Nanobody substitutions against a Lactococcus universal stress protein

Target, universal stress protein from Lactococcus: MSNYKKVLVPLDGSENSYKALREAAEIARFNNDELFILTVQDDGSLYGHALPILKQNYTKASEMILQKALDIVKDILNPQTFVVVGSPKRQIVEFATEQKADLIVIGATGSNYFERMTLGSTTAYVVNHAPCHVTVVR

Starting nanobody binder, numbered sequentially along the chain: EVQLVESGGGLVQPGGSLRLSCAASGGTSSSNLMGWFRQAPGKEREFVAAIDRLLDITAYADSVKGRFTISADNSKNTAYLQMNSLKPEDTAVYYCAKDDDDYDSDWGQGTLVTVSS

The predicted pose of the binder on its target:
Amino acid sequence: MSNYKKVLVPLDGSENSYKALREAAEIARFNNDELFILTVQDDGSLYGHALPILKQNYTKASEMILQKALDIVKDILNPQTFVVVGSPKRQIVEFATEQKADLIVIGATGSNYFERMTLGSTTAYVVNHAPCHVTVVR
Amino acid sequence: EVQLVESGGGLVQPGGSLRLSCAASGGTSSSNLMGWFRQAPGKEREFVAAIDRLLDITAYADSVKGRFTISADNSKNTAYLQMNSLKPEDTAVYYCAKDDDDYDSDWGQGTLVTVSS
């Protein structure tokens, strides 16, 4: 009996998020884990009049993000992809809770590193609120 | 707390061009939506344009589509609104706005654009 684990990778289309995906794929392959790939569509509430246009464009972007992700992890048998709508930081934590993820692998989000590693607001929130272990990829 | 400072407003003749800038400071970066609203005298504030700076997704009000272009320079934490073919109807105070992760909105002080002969 293998010890399956659920590894969650949030993607936002940044290179740092794809670096996190590659690390997560290595972990999942080594441990024979399930790989859950999540992208969150921002709900854009301030821009209500533009919302229908933004949603369509976000849907197209999500499809491209996930297709690139599947190409990167094509050697993983049956990775699972998901799209949710809402605040990225809240949806990542909620999704991890609902799916009972064992590990979140997340990018440090595009910021330059100064005296210390700079975490984006999404990554900082996830580190502080996640229901499981979190690995931050630089 | 993010501070937004608009610049680039002024007086221009019909058919002219202006470029507005919105510099963000005082907080960690945003990879969120930034955009522009405007308010003409006696009217409600209305949407003009928005950009998602990470995904480079843009949206425009119908009244400005084809004439205005929104862009961003993430290295300067700045959004730009290039306004071409300006009309008297474009006269307004233009506000930069940014959504916060906590659904609070940040607004600039506004910059006046006047299109008149």

All structures and changes in binding described here came from computational prediction, and none was measured experimentally.

Step 1 made two substitutions in the starting binder, L33V in CDR1 and I57W in CDR2. L33 had rested against target Y47 and L54, and I57 against target N57 and Y58. The result was a predicted loss, and the start remained the running best. The variant could not be placed reliably on the target, so its contacts offered no explanation.

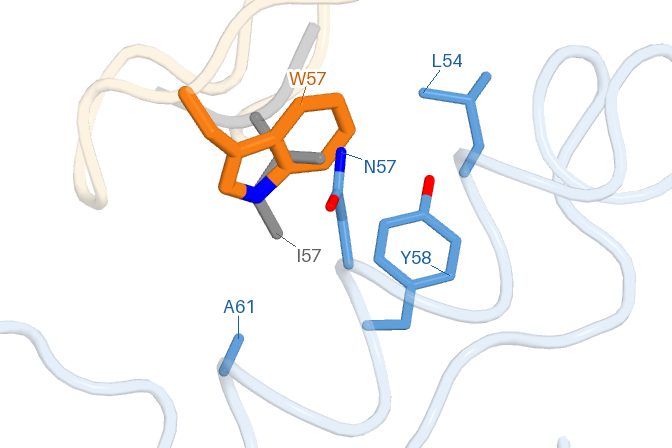
Binder I57W, with the old side chain in gray, the new one in orange, and target L54, N57, Y58 and A61 in blue. Throughout, dashed lines are the polar contacts of just the one model drawn; some don't hold up in repeat predictions, and the text doesn't count them.

Step 2 combined L54F in CDR2 with S105A in CDR3. Binder L54 had lain against target D12 and S14, while S105 only grazed target L46. This gave a predicted gain, and both were carried forward. F54 covered target G13, S14 and S111, and A105 had no stable partner. Binder S29 and N32 gained hydrogen bonds to target N112 and S111, while Y103 lost one to target D43. A flat ring plausibly suited these small loop residues, although neither substitution was tested alone.

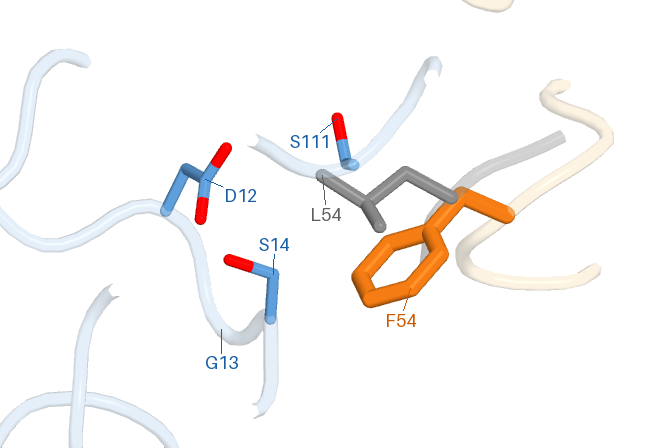
Binder L54F beside target D12, G13, S14 and S111.

Step 3 introduced S30D and L33I in CDR1 and D101E in CDR3. S30 had brushed target P88, S111, N112, S121 and T122, and L33 had touched target G44, L46 and L54. D101 had a backbone hydrogen bond to target S87 and a salt bridge to target K89. A large predicted loss followed. D30 hydrogen-bonded to target S121 and T122, and I33 met target Y47 and Y58, but E101 made only a backbone hydrogen bond to target K89. The missing salt bridge or altered packing may have outweighed the new bonds.

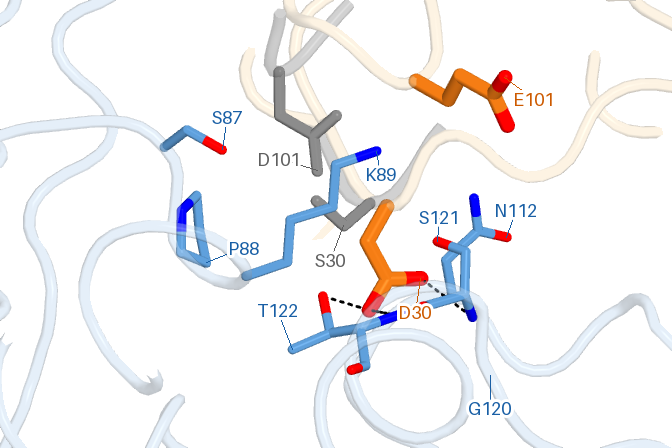
Binder S30D and D101E with target S87, K89, S121, T122 and their neighbors.

Step 4 tried D52W in CDR2, where the aspartate had touched and hydrogen-bonded to target Y58. Predicted binding was essentially unchanged, and the substitution was not kept. The binder shifted, with W52 lying across target L54, N57, Y58 and A61. New contacts appeared elsewhere, but the CDR1 hydrogen bonds to target S111 and N112 disappeared, suggesting a roughly even trade.

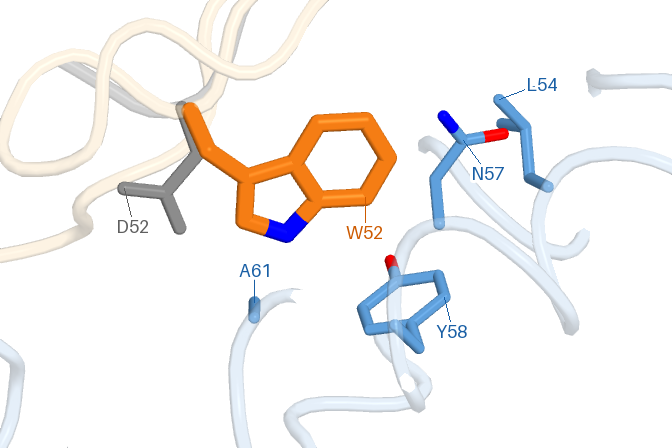
Binder D52W near target L54, N57, Y58 and A61, with the old binder overlaid on the new pose.

Step 5 tested F54R, replacing the CDR2 ring that covered target G13, S14 and S111. It produced a predicted loss. R54 met target D12 and hydrogen-bonded to its backbone, while binder N32 lost its bond to target S111 and binder D102 its salt bridge to target K89. A flexible, charged chain was probably a poor replacement for the ring's flat face.

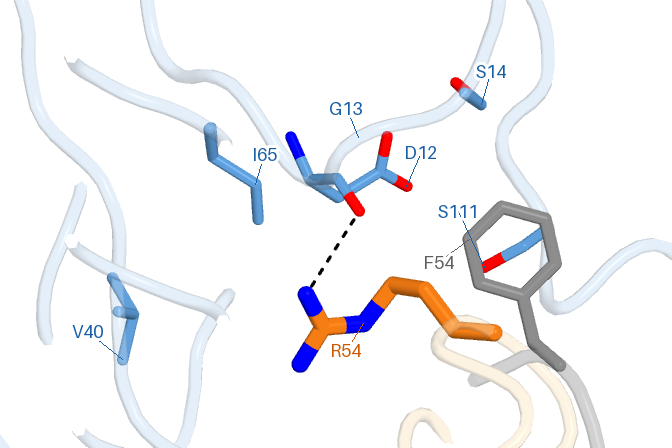
Binder F54R with target D12, G13, S14, V40, I65 and S111.

Step 6 paired F54K with D102E in CDR3. F54 had covered target G13, S14 and S111, and D102 had formed salt bridges with target K89 and R90. The predicted loss was large. K54 made a salt bridge to target D12, but E102 retained only the one to target R90, and CDR1 lost its bonds to target S111 and N112. The new charge pair apparently could not compensate, though the cost could not be divided between the substitutions.

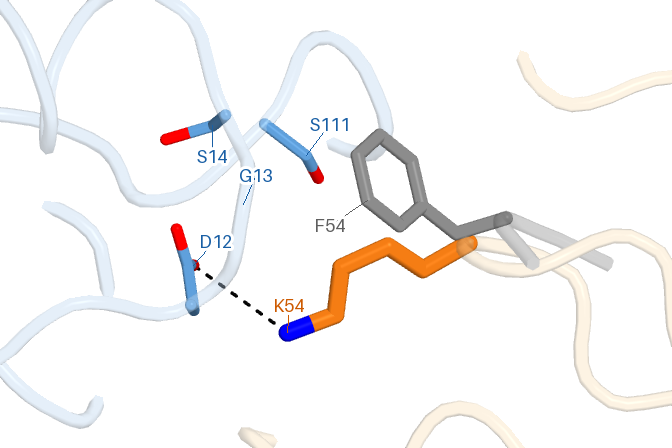
Binder F54K beside target D12, G13, S14 and S111.

Step 7 made S31R and N32L in CDR1 and D99I in CDR3. S31 had hydrogen-bonded to target D42, and N32 had bonded to target S111 while touching N112. D99 had rested on target L46, near the like charge of target D42. Together they brought a large predicted loss. R31 formed a salt bridge with target D42 and I99 still met target L46, but L32 only skimmed target N112. Leucine cannot supply asparagine's side-chain hydrogen bond, which may have contributed.

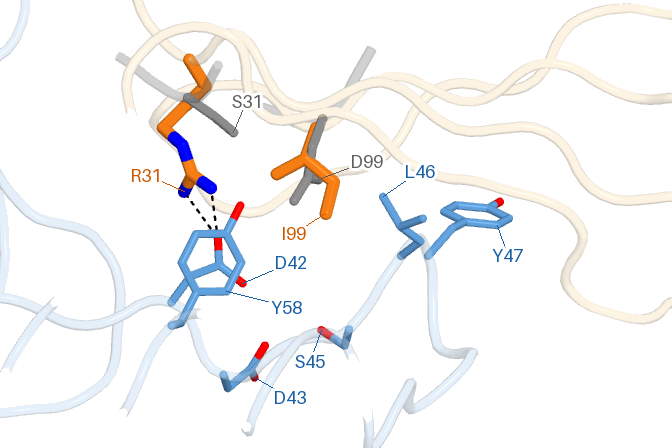
Binder D99I and S31R with target D42, D43, S45, L46, Y47 and Y58.

Step 8 altered CDR2 with L55I, I57T and T58S. L55 had contacted target Y58 and A61, I57 had contacted target N57 and Y58, and T58 had lightly touched target N57. The outcome was a large predicted loss. No dependable pose emerged, so reduced hydrophobic cover of the target helix was only a possible cause.

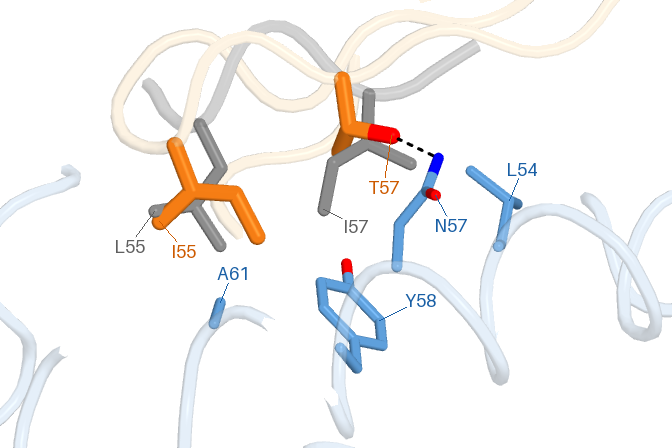
Binder I57T and L55I near target L54, N57, Y58 and A61.

Step 9 placed S29L, S31T and L33V in CDR1. The S29 backbone had hydrogen-bonded to target N112, S31 had bonded to target D42, and L33 had sat against target G44, L46 and L54. This set showed a large predicted loss. The binder's placement was too uncertain to reveal which substitution mattered.

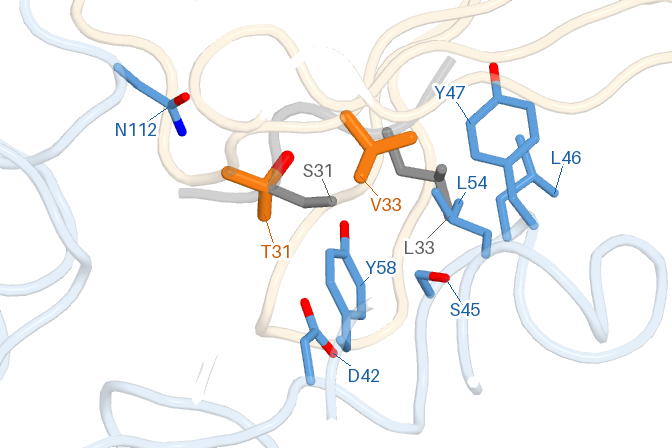
Binder L33V and S31T with target D42, L46, L54 and surrounding residues.

Step 10 examined L33Y alone, at the CDR1 leucine touching target G44, L46 and L54. It caused a large predicted loss. Y33 instead met target D42, Y47 and Y58, hydrogen-bonding to the last, and binder L55 lost contact with target A61. The bigger, more polar side chain seemingly could not fit where leucine had.

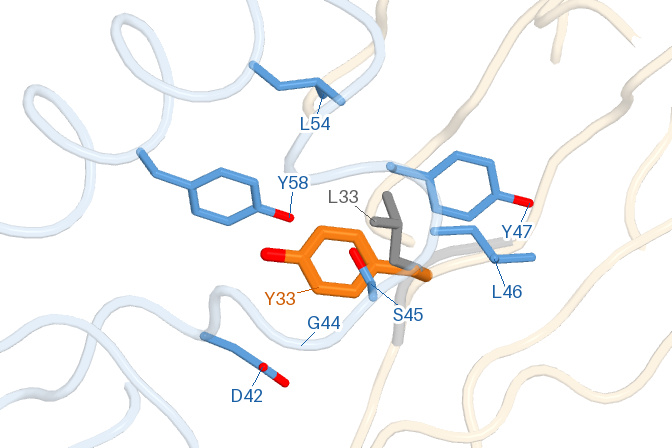
Binder L33Y among target D42, G44, L46, Y47, L54 and Y58.

Step 11 tested F54Y, adding a hydroxyl to the CDR2 ring over target G13, S14 and S111. A predicted loss resulted, leaving the step 2 design as the running best. Y54 kept those contacts and added hydrogen bonds to the backbone of target G13 and S14, while binder L55 left target A61. The bonds may not have repaid the cost of removing water from the hydroxyl.

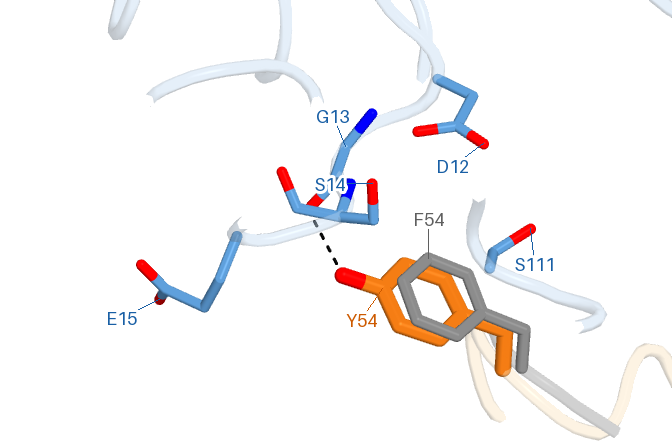
Binder F54Y beside target D12, G13, S14, E15 and S111.

Step 12 combined I57Y in CDR2 with D99R and A105S in CDR3. I57 had touched target N57 and Y58, D99 had sat on target L46 near acidic D42, and A105 had no lasting contact. The three yielded a predicted gain and entered the running best, restoring the original S105. R99 formed salt bridges with target D42 and D43 and a hydrogen bond to the backbone of target S45. Y57 kept isoleucine's partners, and the S105 backbone bonded to target Y47, although binder N32 lost its bond to target S111. Turning repulsion into attraction at binder position 99 was a likely contributor, but was not isolated.

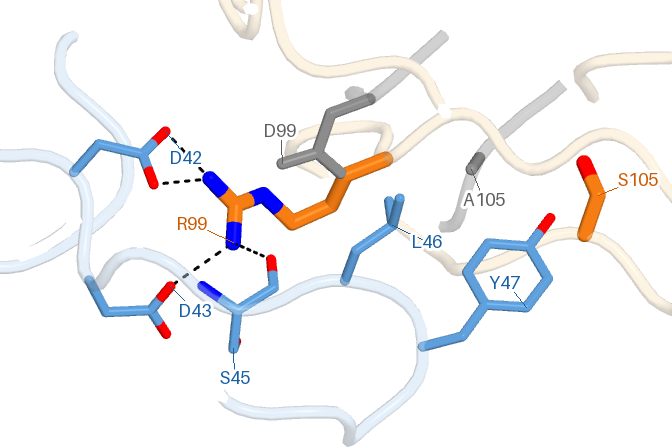
Binder D99R and A105S with target D42, D43, S45, L46 and Y47.

Step 13 introduced S29T and S30R in CDR1. In the running best, S29 had no consistent partner and S30 leaned on target P88. The pair led to a large predicted loss, with no trustworthy pose to explain it. Arginine might have been too bulky here, or repelled by nearby target K89 and R90.

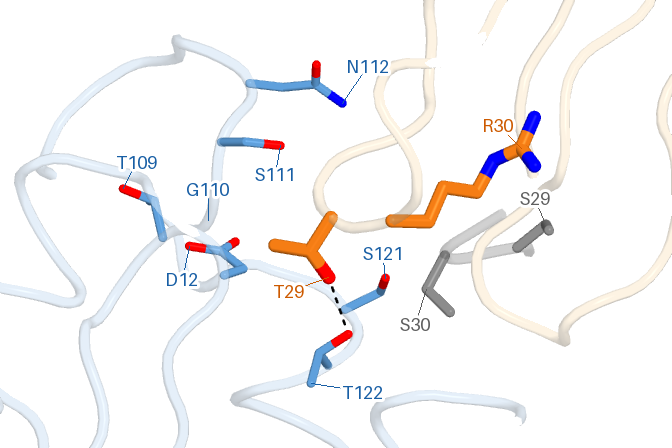
Binder S30R and S29T with target S111, N112, S121, T122 and nearby residues.

Step 14 tried Y57F, removing the hydroxyl from the CDR2 ring against target N57 and Y58. There was a predicted gain, and F57 was kept. It retained both contacts and added target L54. Binder N32 and F54 recovered contacts with target S111 and G13, respectively, and the binder K98 backbone bonded to target Y47. This single substitution suggested that the partly hydrophobic helix face preferred a ring without a polar tip.

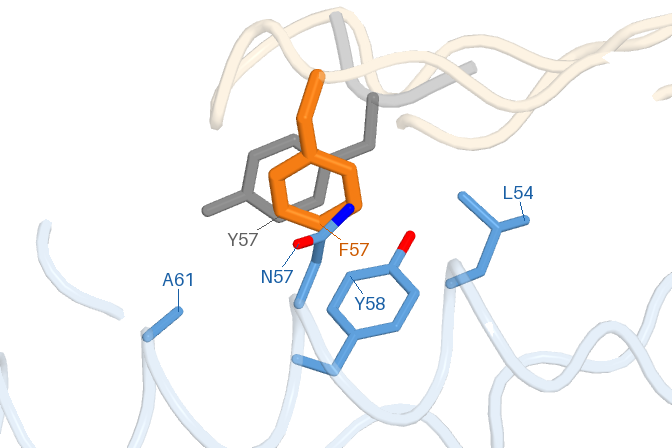
Binder Y57F against target L54, N57, Y58 and A61.

Step 15 made R99K and Y103E in CDR3. R99 had engaged target D42, D43 and the S45 backbone, whereas Y103 by then had no persistent contact. The result was a predicted gain, and both joined the running best. K99 preserved arginine's salt bridges and hydrogen bond and also lay against target D42. E103 found no steady partner, and the binder T28 backbone gained a hydrogen bond to target S121. Lysine may have fitted the acidic loop more snugly, but a contribution from E103 could not be excluded.

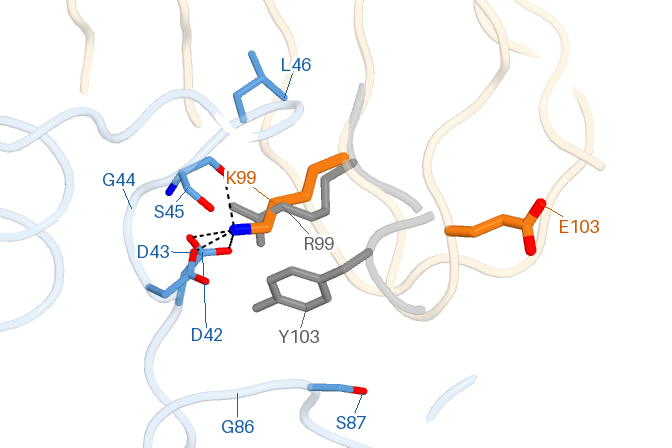
Binder R99K and Y103E with target D42, D43, G44, S45, G86 and S87.

Step 16 combined S29H, F57Y and K99R, one in each CDR. The S29 backbone had bonded to target N112, F57 now rested on target N57, Y58 and A61, and K99 held target D42, D43 and S45. A large predicted loss followed, and none was kept. The complex was too uncertain to read contacts from. F57Y reversed the favorable step 14, but its share in this result was unknown.

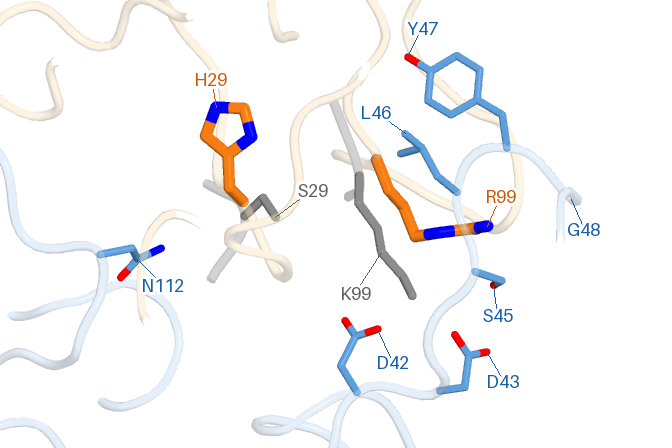
Binder K99R and S29H near target D42, D43, S45 and N112, with the variant overlaid on the earlier design's pose.

The overall best was the step 15 design, a large predicted gain over the start with a confidently modelled interface. Its net substitutions were L54F, I57F, D99K and Y103E.

Final binder: EVQLVESGGGLVQPGGSLRLSCAASGGTSSSNLMGWFRQAPGKEREFVAAIDRFLDFTAYADSVKGRFTISADNSKNTAYLQMNSLKPEDTAVYYCAKKDDDEDSDWGQGTLVTVSS

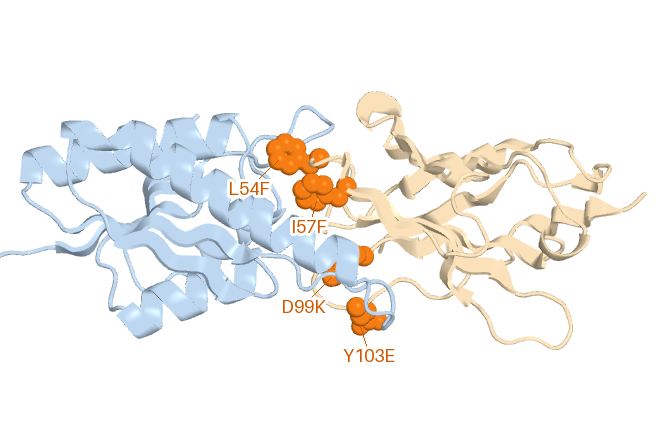
The whole final complex, with the target pale blue, the binder pale orange and side chains that differ from the start as orange spheres.

Against this target, the predictions favored nonpolar rings at two CDR2 positions: F54 over target G13, S14 and S111, and F57 along the helix carrying target N57, Y58 and A61. Phenylalanine beat tyrosine directly at both. The favored designs also matched charges in CDR3, with a positive side chain at position 99 facing target D42 and D43, and D102 facing target K89 and R90. The contacts gave no clear role to binder E103.

Around these, the best model used binder L33 against target L46 and L54, and a polar N32 to bond with target S111. The backbones of binder T28 and S29 bonded to target S121 and N112, while binder F37, A97, D104 and W107 gathered around target L46 and Y47. Binder D52 bonded to target Y58, though tryptophan was tolerated there with a shifted pose.

The predictions argued against tyrosine at binder position 33 and against a positive charge or a hydroxyl at binder position 54. Every combination that altered binder residues 29 to 32 fared much worse, although no individual cause was isolated. An added hydrogen bond or salt bridge was not enough for a predicted gain, and often came at the expense of packing or bonds already in place.